Designing an antibody against a RidA family protein

A protein surface that mixes charged and oily side chains poses a chemical problem. An antibody has to cover the oily parts while giving any charge it buries a partner to replace the water it displaces. The site here, on a RidA family protein from Actinomycetota, sets an acidic loop beside helices that carry both kinds of side chain.

The target sequence is: MYLSGRTATDGDTDVLVGLGDIKAQTKQVLINLLAALELAGGTIDDIVRMRVYVTPPFSKELFAKIHEVRAEFFNKAHYPASTLVVVYQLAREGAMIEIDADAVIAQK

The starting antibody Fv is: VH: QVQLVQSGAEVKKPGASVKLSCKASGYTFTDYRMNWVRQAPGQGLEWIGRIDPKDGGTSYAQKFQGRATLTADESTSTAYMELSSLRSEDTAVYFCARFYSASDYDIRAYWGQGTLVTVSS VL: DIQMTQSPSSLSASVGDRVTITCRASQSNRHWINWYQQKPGKAPKLLIYALNDLASGVPSRFSGSGSGTDFTLTISSLQPEDFATYYCQQDGVLSSTFGQGTKVEIK

The two are predicted to dock like this:
Amino acid sequence: MYLSGRTATDGDTDVLVGLGDIKAQTKQVLINLLAALELAGGTIDDIVRMRVYVTPPFSKELFAKIHEVRAEFFNKAHYPASTLVVVYQLAREGAMIEIDADAVIAQK
Amino acid sequence: QVQLVQSGAEVKKPGASVKLSCKASGYTFTDYRMNWVRQAPGQGLEWIGRIDPKDGGTSYAQKFQGRATLTADESTSTAYMELSSLRSEDTAVYFCARFYSASDYDIRAYWGQGTLVTVSS
Amino acid sequence: DIQMTQSPSSLSASVGDRVTITCRASQSNRHWINWYQQKPGKAPKLLIYALNDLASGVPSRFSGSGSGTDFTLTISSLQPEDFATYYCQQDGVLSSTFGQGTKVEIK
């Protein structure tokens, strides 16, 4: 299963959550990925790879905040493969982070 | 001010049906899903189901599938829950609730006042 | 449907105590976990949403944590107004489930 990129929009209102707040945006992006997995019969443990796209400015402090949030979602012994890149701009206004993912979901 | 106002108490016999209403005000009714939750006397909270007023999409707890029917009327901003084939075990307070949205300024859940449904012979 | 098993079913505590309530999910669904407080004759009040975020107006003595299938509500220093019943909730796109509740009583 290939999960298209998500930004920090609320699933019901389609309004960006956490404007200017990288931790709030990271959390909402991961929640949106979980929602997509639920609809397909999967869980976050089915994610095998993530790609993380962030906008400038980027720093060690910004990375640490993103990782702090991801550590709450993922088991440290079973982290998915991940690539983080800095991009010039994201399509959603105010978005600081976007994540896409690949998942392997057992059929039931 | 978000407000959910529910219909009055009901007394029913086993085998009957009941239809409860929940009138919403103070927000855009179609932007938020409406949940129904019940609580039997001295017992915990039990989720029945939810409806998206925008398109009428519903989901139900497995226990209530086939007995509960959720509807919504956008023109009156009112959600409805119908429960059929009532049994004494269905005696409970029934709530409508709008669960939280992270995009709101105030992060809160909003609950109606509850409607007591009593099922007795 | 996901099952939510809450423990203990009741506890007695004194003002100032640290109180811990646990909730176990039947499936890994760590980030839809909310916590509610309910007092007799009242509708539930949201305390914690999305695992560990405080709802508006909720005091910082309340905190949520957890991973995998195991989740915890902590009250760092119990106050007189905190004697109530507490419920965990998993709230996904397709369904929602409450734990059976934990009654916190005065000792």

Residues are numbered sequentially along each chain, not by an antibody convention. All structures are computed, and each effect comes from comparing predicted interfaces, not from measurement. Every variant is made from, and compared with, the best design so far, called the incumbent.

Q: What does heavy-chain p.Tyr32His/p.Arg33Val do? In CDR-H1, Tyr32 rests against target Thr13, and Arg33 forms a salt bridge with target Asp12.

A: Predicted affinity is about the same, so the incumbent stays. Both new side chains only graze the loop, while heavy-chain Ser103 gains hydrogen bonds to target Asp10. These may offset the lost salt bridge.

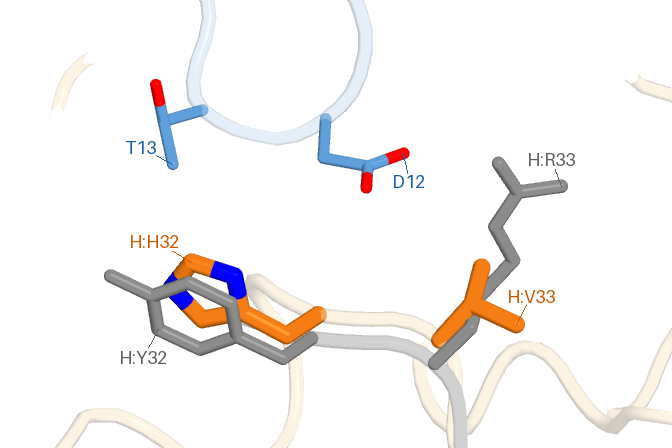
Heavy-chain p.Tyr32His/p.Arg33Val beside target Asp12 and Thr13, with old side chains gray, new ones orange and target residues blue. Throughout, dashed lines are the polar contacts of just the one model drawn; the text goes by what most predictions agree on, which may be fewer bonds.

Q: What about heavy-chain p.Tyr105Pro, at a CDR-H3 position with no stable target contact?

A: Predicted affinity is essentially unchanged, and the change is not kept. Proline finds no lasting contact either, which suggests that this side chain contributes little.

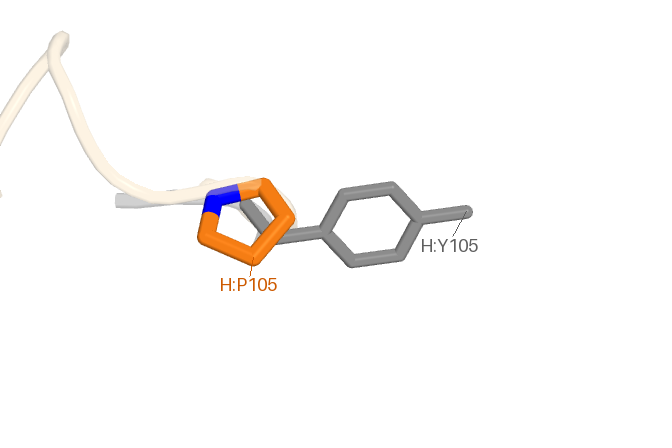
Heavy-chain p.Tyr105Pro, with no target residue near enough to draw.

Q: How does light-chain p.Ser28Ile/p.Tyr49Phe fare? Ser28 in CDR-L1 brushes target Thr43 and Asp45, and framework Tyr49 makes no consistent contact.

A: Predicted affinity falls sharply, and the incumbent stands. The variant cannot be placed reliably on the target, so contacts cannot explain the loss or assign it to either change.

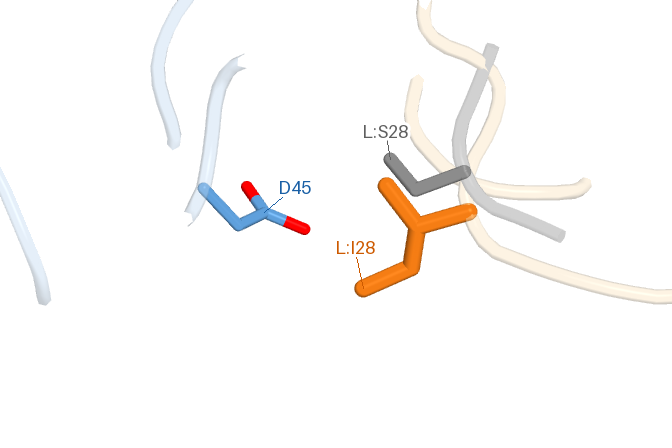
Light-chain p.Ser28Ile near target Asp45, with the variant overlaid on the earlier design's pose.

Q: What follows from light-chain p.Ala50Glu? This CDR-L2 alanine makes a backbone hydrogen bond to target Lys27.

A: The predicted loss is large, so alanine stays. The binding arrangement becomes uncertain. Although glutamate could in principle pair with lysine, there may be too little room for it where the backbone approaches so closely.

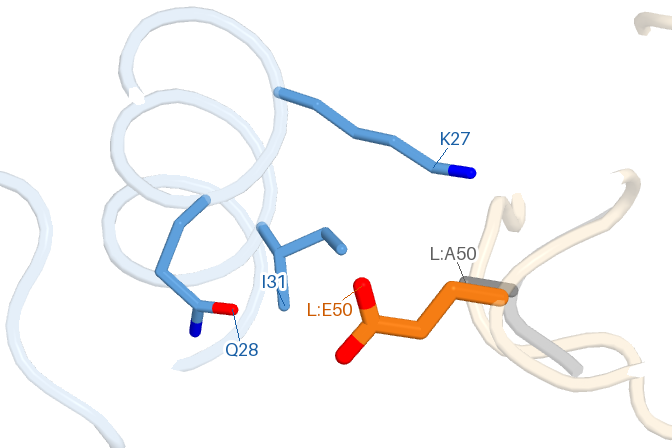
Light-chain p.Ala50Glu with target Lys27, Gln28 and Ile31.

Q: What does heavy-chain p.Tyr32His do alone, replacing the ring that leans on target Thr13?

A: Predicted affinity rises, and this variant becomes the incumbent. His32 only skims target Thr13, but heavy-chain Ser103 gains a backbone hydrogen bond to target Asp10. The smaller ring may let CDR-H3 settle against the loop. By comparison, the earlier p.Arg33Val appears to cancel this benefit.

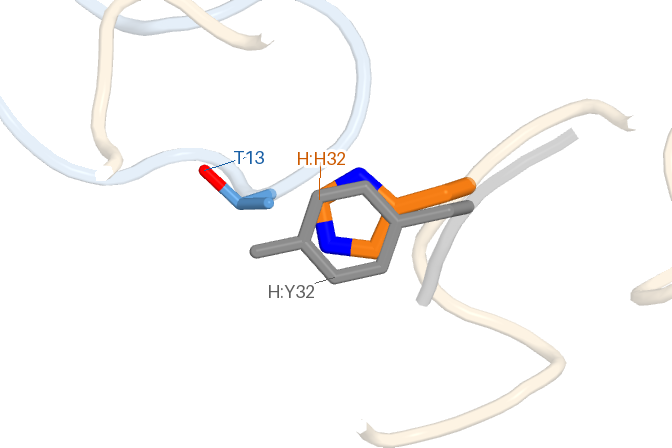
Heavy-chain p.Tyr32His next to target Thr13.

Q: What happens with heavy-chain p.Asp52Asn/light-chain p.Trp32Leu? Asp52 in CDR-H2 has no regular target partner, while Trp32 in CDR-L1 now lies against target Lys27, Ile31 and Phe73.

A: Predicted affinity is higher, and both changes carry forward. Asn52 still lacks a partner, and Leu32 packs against target Ile31 alone. Leucine may fit the helix more easily, or removing a negative charge may help near an acidic target. This variant cannot separate the two.

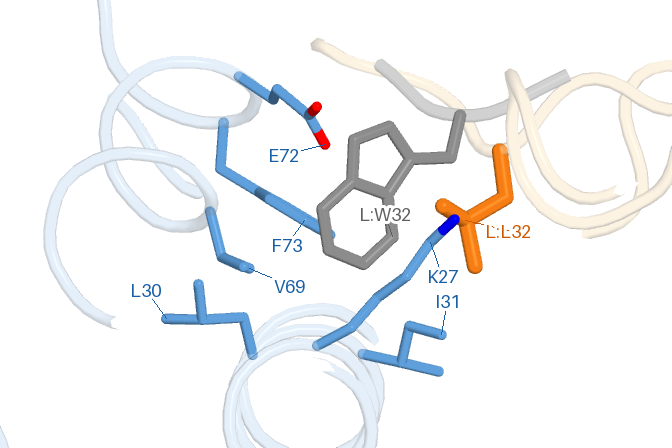
Light-chain p.Trp32Leu among target Lys27, Leu30, Ile31, Val69, Glu72 and Phe73.

Q: How about light-chain p.Tyr49Ile/p.Asp53Tyr? Tyr49 has no settled contact, and Asp53 in CDR-L2 forms a salt bridge with target Lys27.

A: Predicted affinity is far lower, and neither change is kept. No dependable pose emerges. Removing the lysine's charge partner is a plausible cause, though the framework change may also matter.

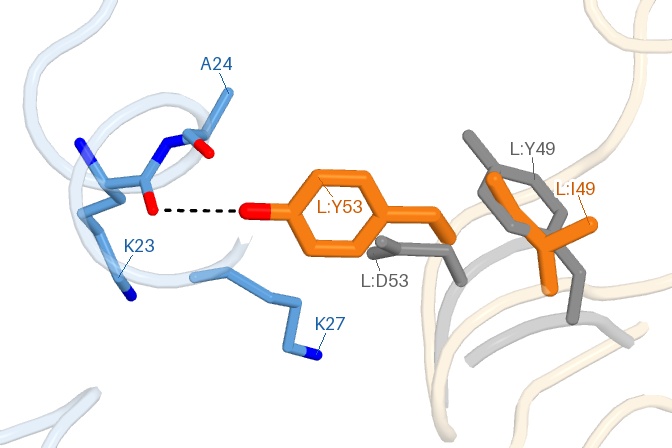
Light-chain p.Tyr49Ile/p.Asp53Tyr with target Lys23, Ala24 and Lys27.

Q: What comes of heavy-chain p.Arg33Tyr/light-chain p.Asn52Phe? Arg33 packs against target Asp12 and pairs with its charge, while Asn52 in CDR-L2 hydrogen-bonds to target Lys27.

A: A large predicted loss leaves the incumbent in place. The modelled complex is too uncertain to read, but aromatic rings probably substitute poorly for one or both polar contacts.

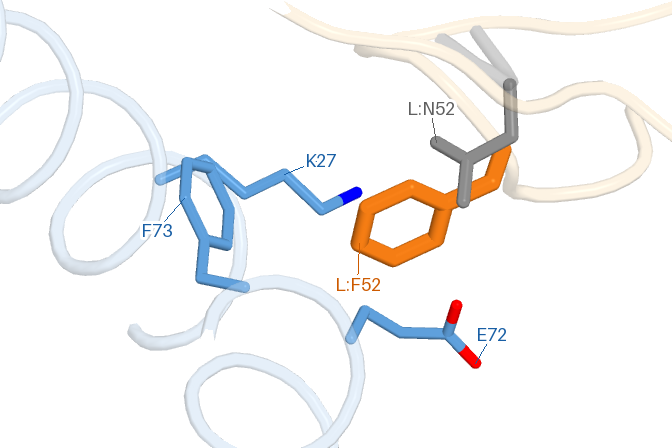
Light-chain p.Asn52Phe with target Lys27, Glu72 and Phe73.

Q: What is the effect of light-chain p.Asp53Lys/p.Ser95Asn? Asp53 pairs with target Lys27, and Ser95 in CDR-L3 just reaches target Glu38.

A: Predicted affinity falls steeply, and the variant is dropped. Lys53 hardly meets target Lys27, Asn95 remains peripheral, and heavy-chain Lys54 loses its hydrogen bond to the backbone of target Asp12. The likeliest cause is that a salt bridge gives way to neighboring positive charges.

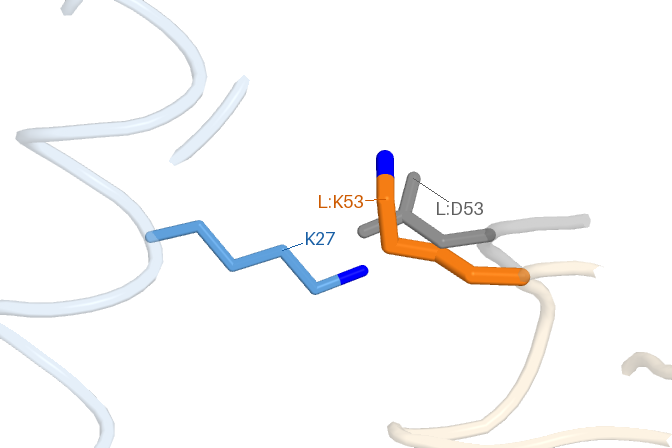
Light-chain p.Asp53Lys beside target Lys27.

Q: How does light-chain p.Arg30Pro/p.Leu94Phe compare? Arg30 in CDR-L1 hydrogen-bonds to the backbone of target Glu72 and Phe73 and rests on the latter. Leu94 in CDR-L3 lies against target Glu38 and Leu39, with a backbone hydrogen bond to that glutamate.

A: Predicted affinity is lower, so the incumbent holds. Phe94 preserves leucine's contacts, but Pro30 sits against target Glu38, which light-chain His31 and Val93 also engage in new ways. Heavy-chain Arg33 loses its packing against target Asp12. Proline cannot donate arginine's hydrogen bonds, and the new contacts may not repay that cost.

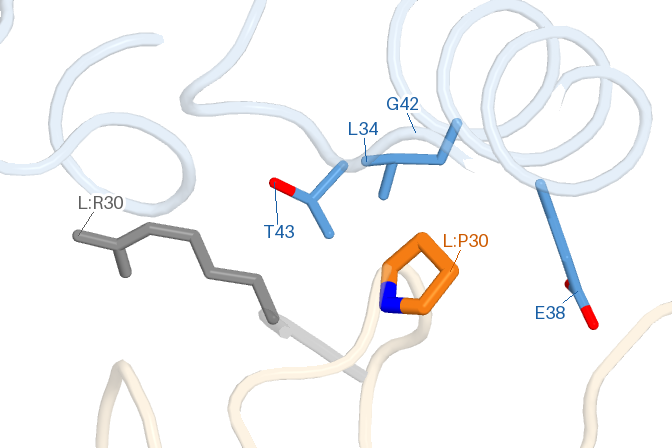
Light-chain p.Arg30Pro with target Leu34, Glu38, Gly42 and Thr43, the old binder overlaid on the new pose.

Q: What does heavy-chain p.Asp31Ser/p.Arg33Ser bring? Asp31 in CDR-H1 grazes target Asp12 and Thr13, while Arg33 holds target Asp12 by packing and a salt bridge.

A: It brings a predicted loss and is set aside. Both serines make only glancing contact. Hydrogen bonds from heavy-chain Lys54 to target Asp12 and from heavy-chain Ser103 to target Asp10 also disappear. Arginine may help steady this whole loop, although its removal is not isolated here.

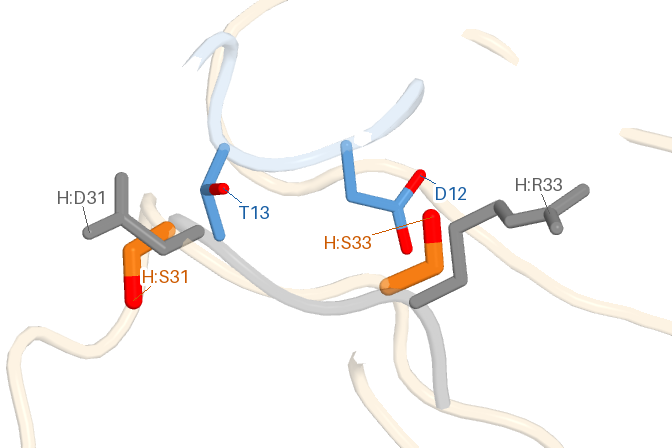
Heavy-chain p.Asp31Ser/p.Arg33Ser with target Asp12 and Thr13.

Q: What about heavy-chain p.Ala102Pro/p.Asp106Asn in CDR-H3? Ala102 touches target Val17 and makes a backbone hydrogen bond to target Asp10, while Asp106 has no persistent contact.

A: Predicted affinity rises, making this the incumbent. Pro102 gives up the hydrogen bond but nestles against target Asp10, Val17 and Gln28, while heavy-chain Arg33 loses some packing on target Asp12. Proline's ring may fill the space and stiffen CDR-H3. Removing the charge at heavy-chain position 106 could also contribute.

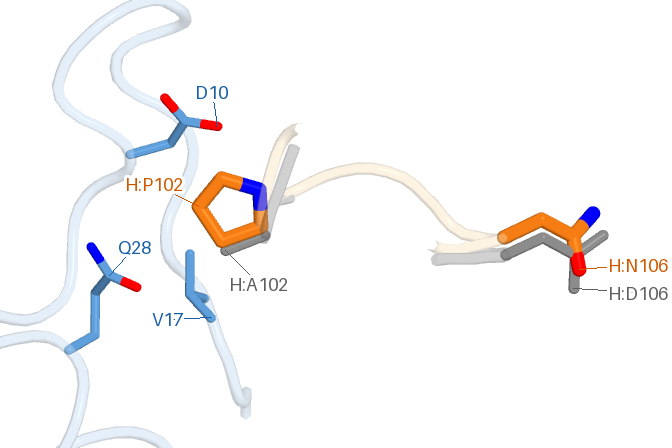
Heavy-chain p.Ala102Pro/p.Asp106Asn with target Asp10, Val17 and Gln28.

Q: What results from heavy-chain p.Pro102Ala/light-chain p.Asn52Ser? Pro102 contacts target Asp10, Val17 and Gln28, and Asn52 hydrogen-bonds to target Lys27.

A: Predicted affinity falls, and both changes are discarded. Ser52 bonds to target Lys27 and Glu72, and nearby light-chain residues gain packing. However, Ala102 retains only target Val17, and heavy-chain Ser103 loses its hydrogen bonds to target Asp10. That pattern points toward the missing proline without proving it responsible.

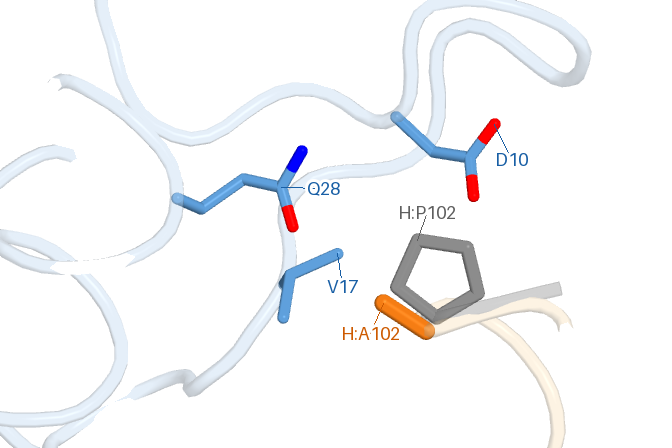
Heavy-chain p.Pro102Ala with target Asp10, Val17 and Gln28.

Q: How does light-chain p.Leu32Phe do? In the incumbent's model, Leu32 no longer touches the target consistently.

A: Predicted affinity holds roughly level, and leucine stays. Phe32 reaches target Leu34, and light-chain Val93 adds packing against target Glu38. The extra contacts bring no clear benefit, suggesting some latitude at this position.

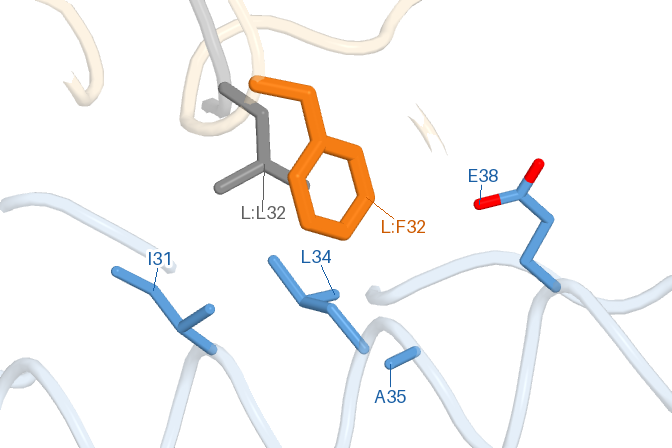
Light-chain p.Leu32Phe with target Ile31, Leu34, Ala35 and Glu38.

Q: What happens with heavy-chain p.Asp31Tyr/p.Ser103Lys? Asp31 lightly touches target Asp12 and Thr13. Ser103 hydrogen-bonds to target Asp10 and Thr13 and packs against target Asp10 and Val15.

A: Predicted affinity is much lower, and the incumbent remains. Both new residues lean on target Thr13, and Lys103 even forms a salt bridge with target Asp10. Yet serine's hydrogen bonds vanish, as do those from heavy-chain Lys54 and Ser101, and heavy-chain Pro102 loses contact with target Asp10. The bulkier residues probably disrupt a network worth more than the new charge pair.

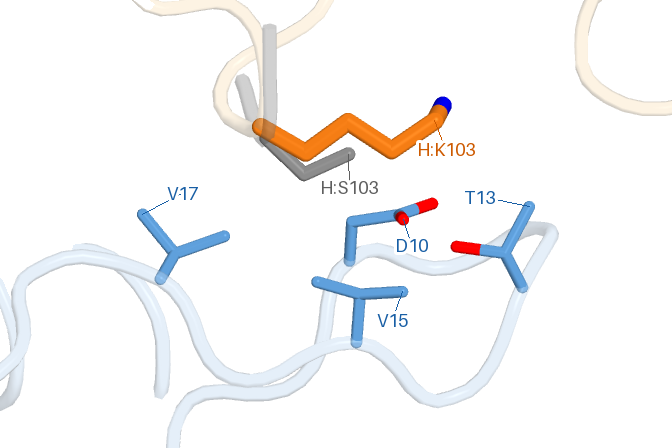
Heavy-chain p.Ser103Lys with target Asp10, Thr13, Val15 and Val17.

Q: What does heavy-chain p.Pro102Phe do, where proline sits against target Asp10, Val17 and Gln28?

A: The predicted loss is large, so proline is retained. Phe102 keeps target Val17 and Gln28 but trades Asp10 for Ile31. Heavy-chain Asp31 gains packing on target Thr13, while heavy-chain Ser103 loses it on target Val15. The big ring may shift CDR-H3 out of its close fit with the loop.

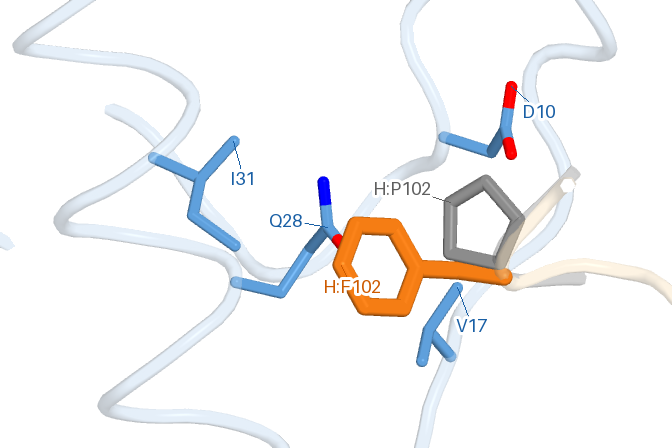
Heavy-chain p.Pro102Phe with target Asp10, Val17, Gln28 and Ile31.

The best design overall combines heavy-chain p.Tyr32His/p.Asp52Asn/p.Ala102Pro/p.Asp106Asn with light-chain p.Trp32Leu. Its predicted affinity is far higher than the starting antibody's, and its interface is modelled with confidence.

Its sequence is: VH: QVQLVQSGAEVKKPGASVKLSCKASGYTFTDHRMNWVRQAPGQGLEWIGRINPKDGGTSYAQKFQGRATLTADESTSTAYMELSSLRSEDTAVYFCARFYSPSDYNIRAYWGQGTLVTVSS VL: DIQMTQSPSSLSASVGDRVTITCRASQSNRHLINWYQQKPGKAPKLLIYALNDLASGVPSRFSGSGSGTDFTLTISSLQPEDFATYYCQQDGVLSSTFGQGTKVEIK

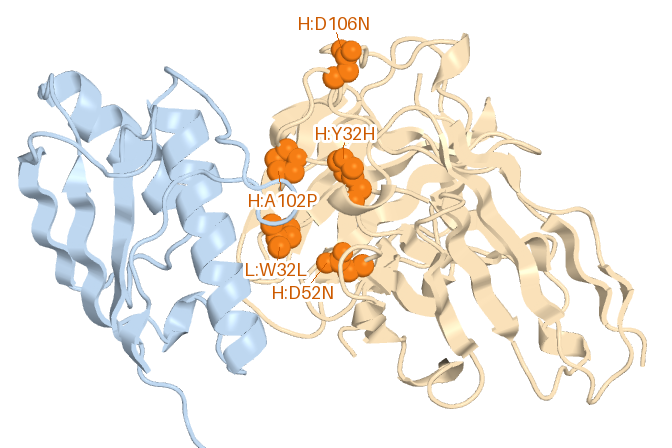
The whole final complex, with the target pale blue, the binder pale orange and side chains that differ from the start as orange spheres.

At the target's acidic loop, the predictions favor positive and compact heavy-chain residues. Arg33 and Lys54 hold target Asp12, the small polar Ser101 and Ser103 hydrogen-bond to target Asp10, and Pro102 fits against target Asp10, Val17 and Gln28. Histidine is preferred to tyrosine at heavy-chain position 32. Neutral asparagines at heavy-chain positions 52 and 106 accompany predicted gains, though neither is tested alone.

On the helices, the favored light chain surrounds target Lys27 with a small Ala50, a polar Asn52 and an acidic Asp53. Its His31 lies against target Glu72 and Phe73, while its hydrophobic Val93 and Leu94 cover target Ala35 and Leu39 and make backbone hydrogen bonds to target Glu38. Light-chain position 32 accepts leucine or phenylalanine.

The clearest things to avoid are phenylalanine at heavy-chain position 102 and glutamate at light-chain position 50. Paired changes also argue, less directly, against enlarging heavy-chain Ser103, removing either salt bridge, or replacing light-chain Arg30 or Tyr49. Overall, the predictions favor preserving the close hydrogen-bond network over adding bulk to reach new contacts.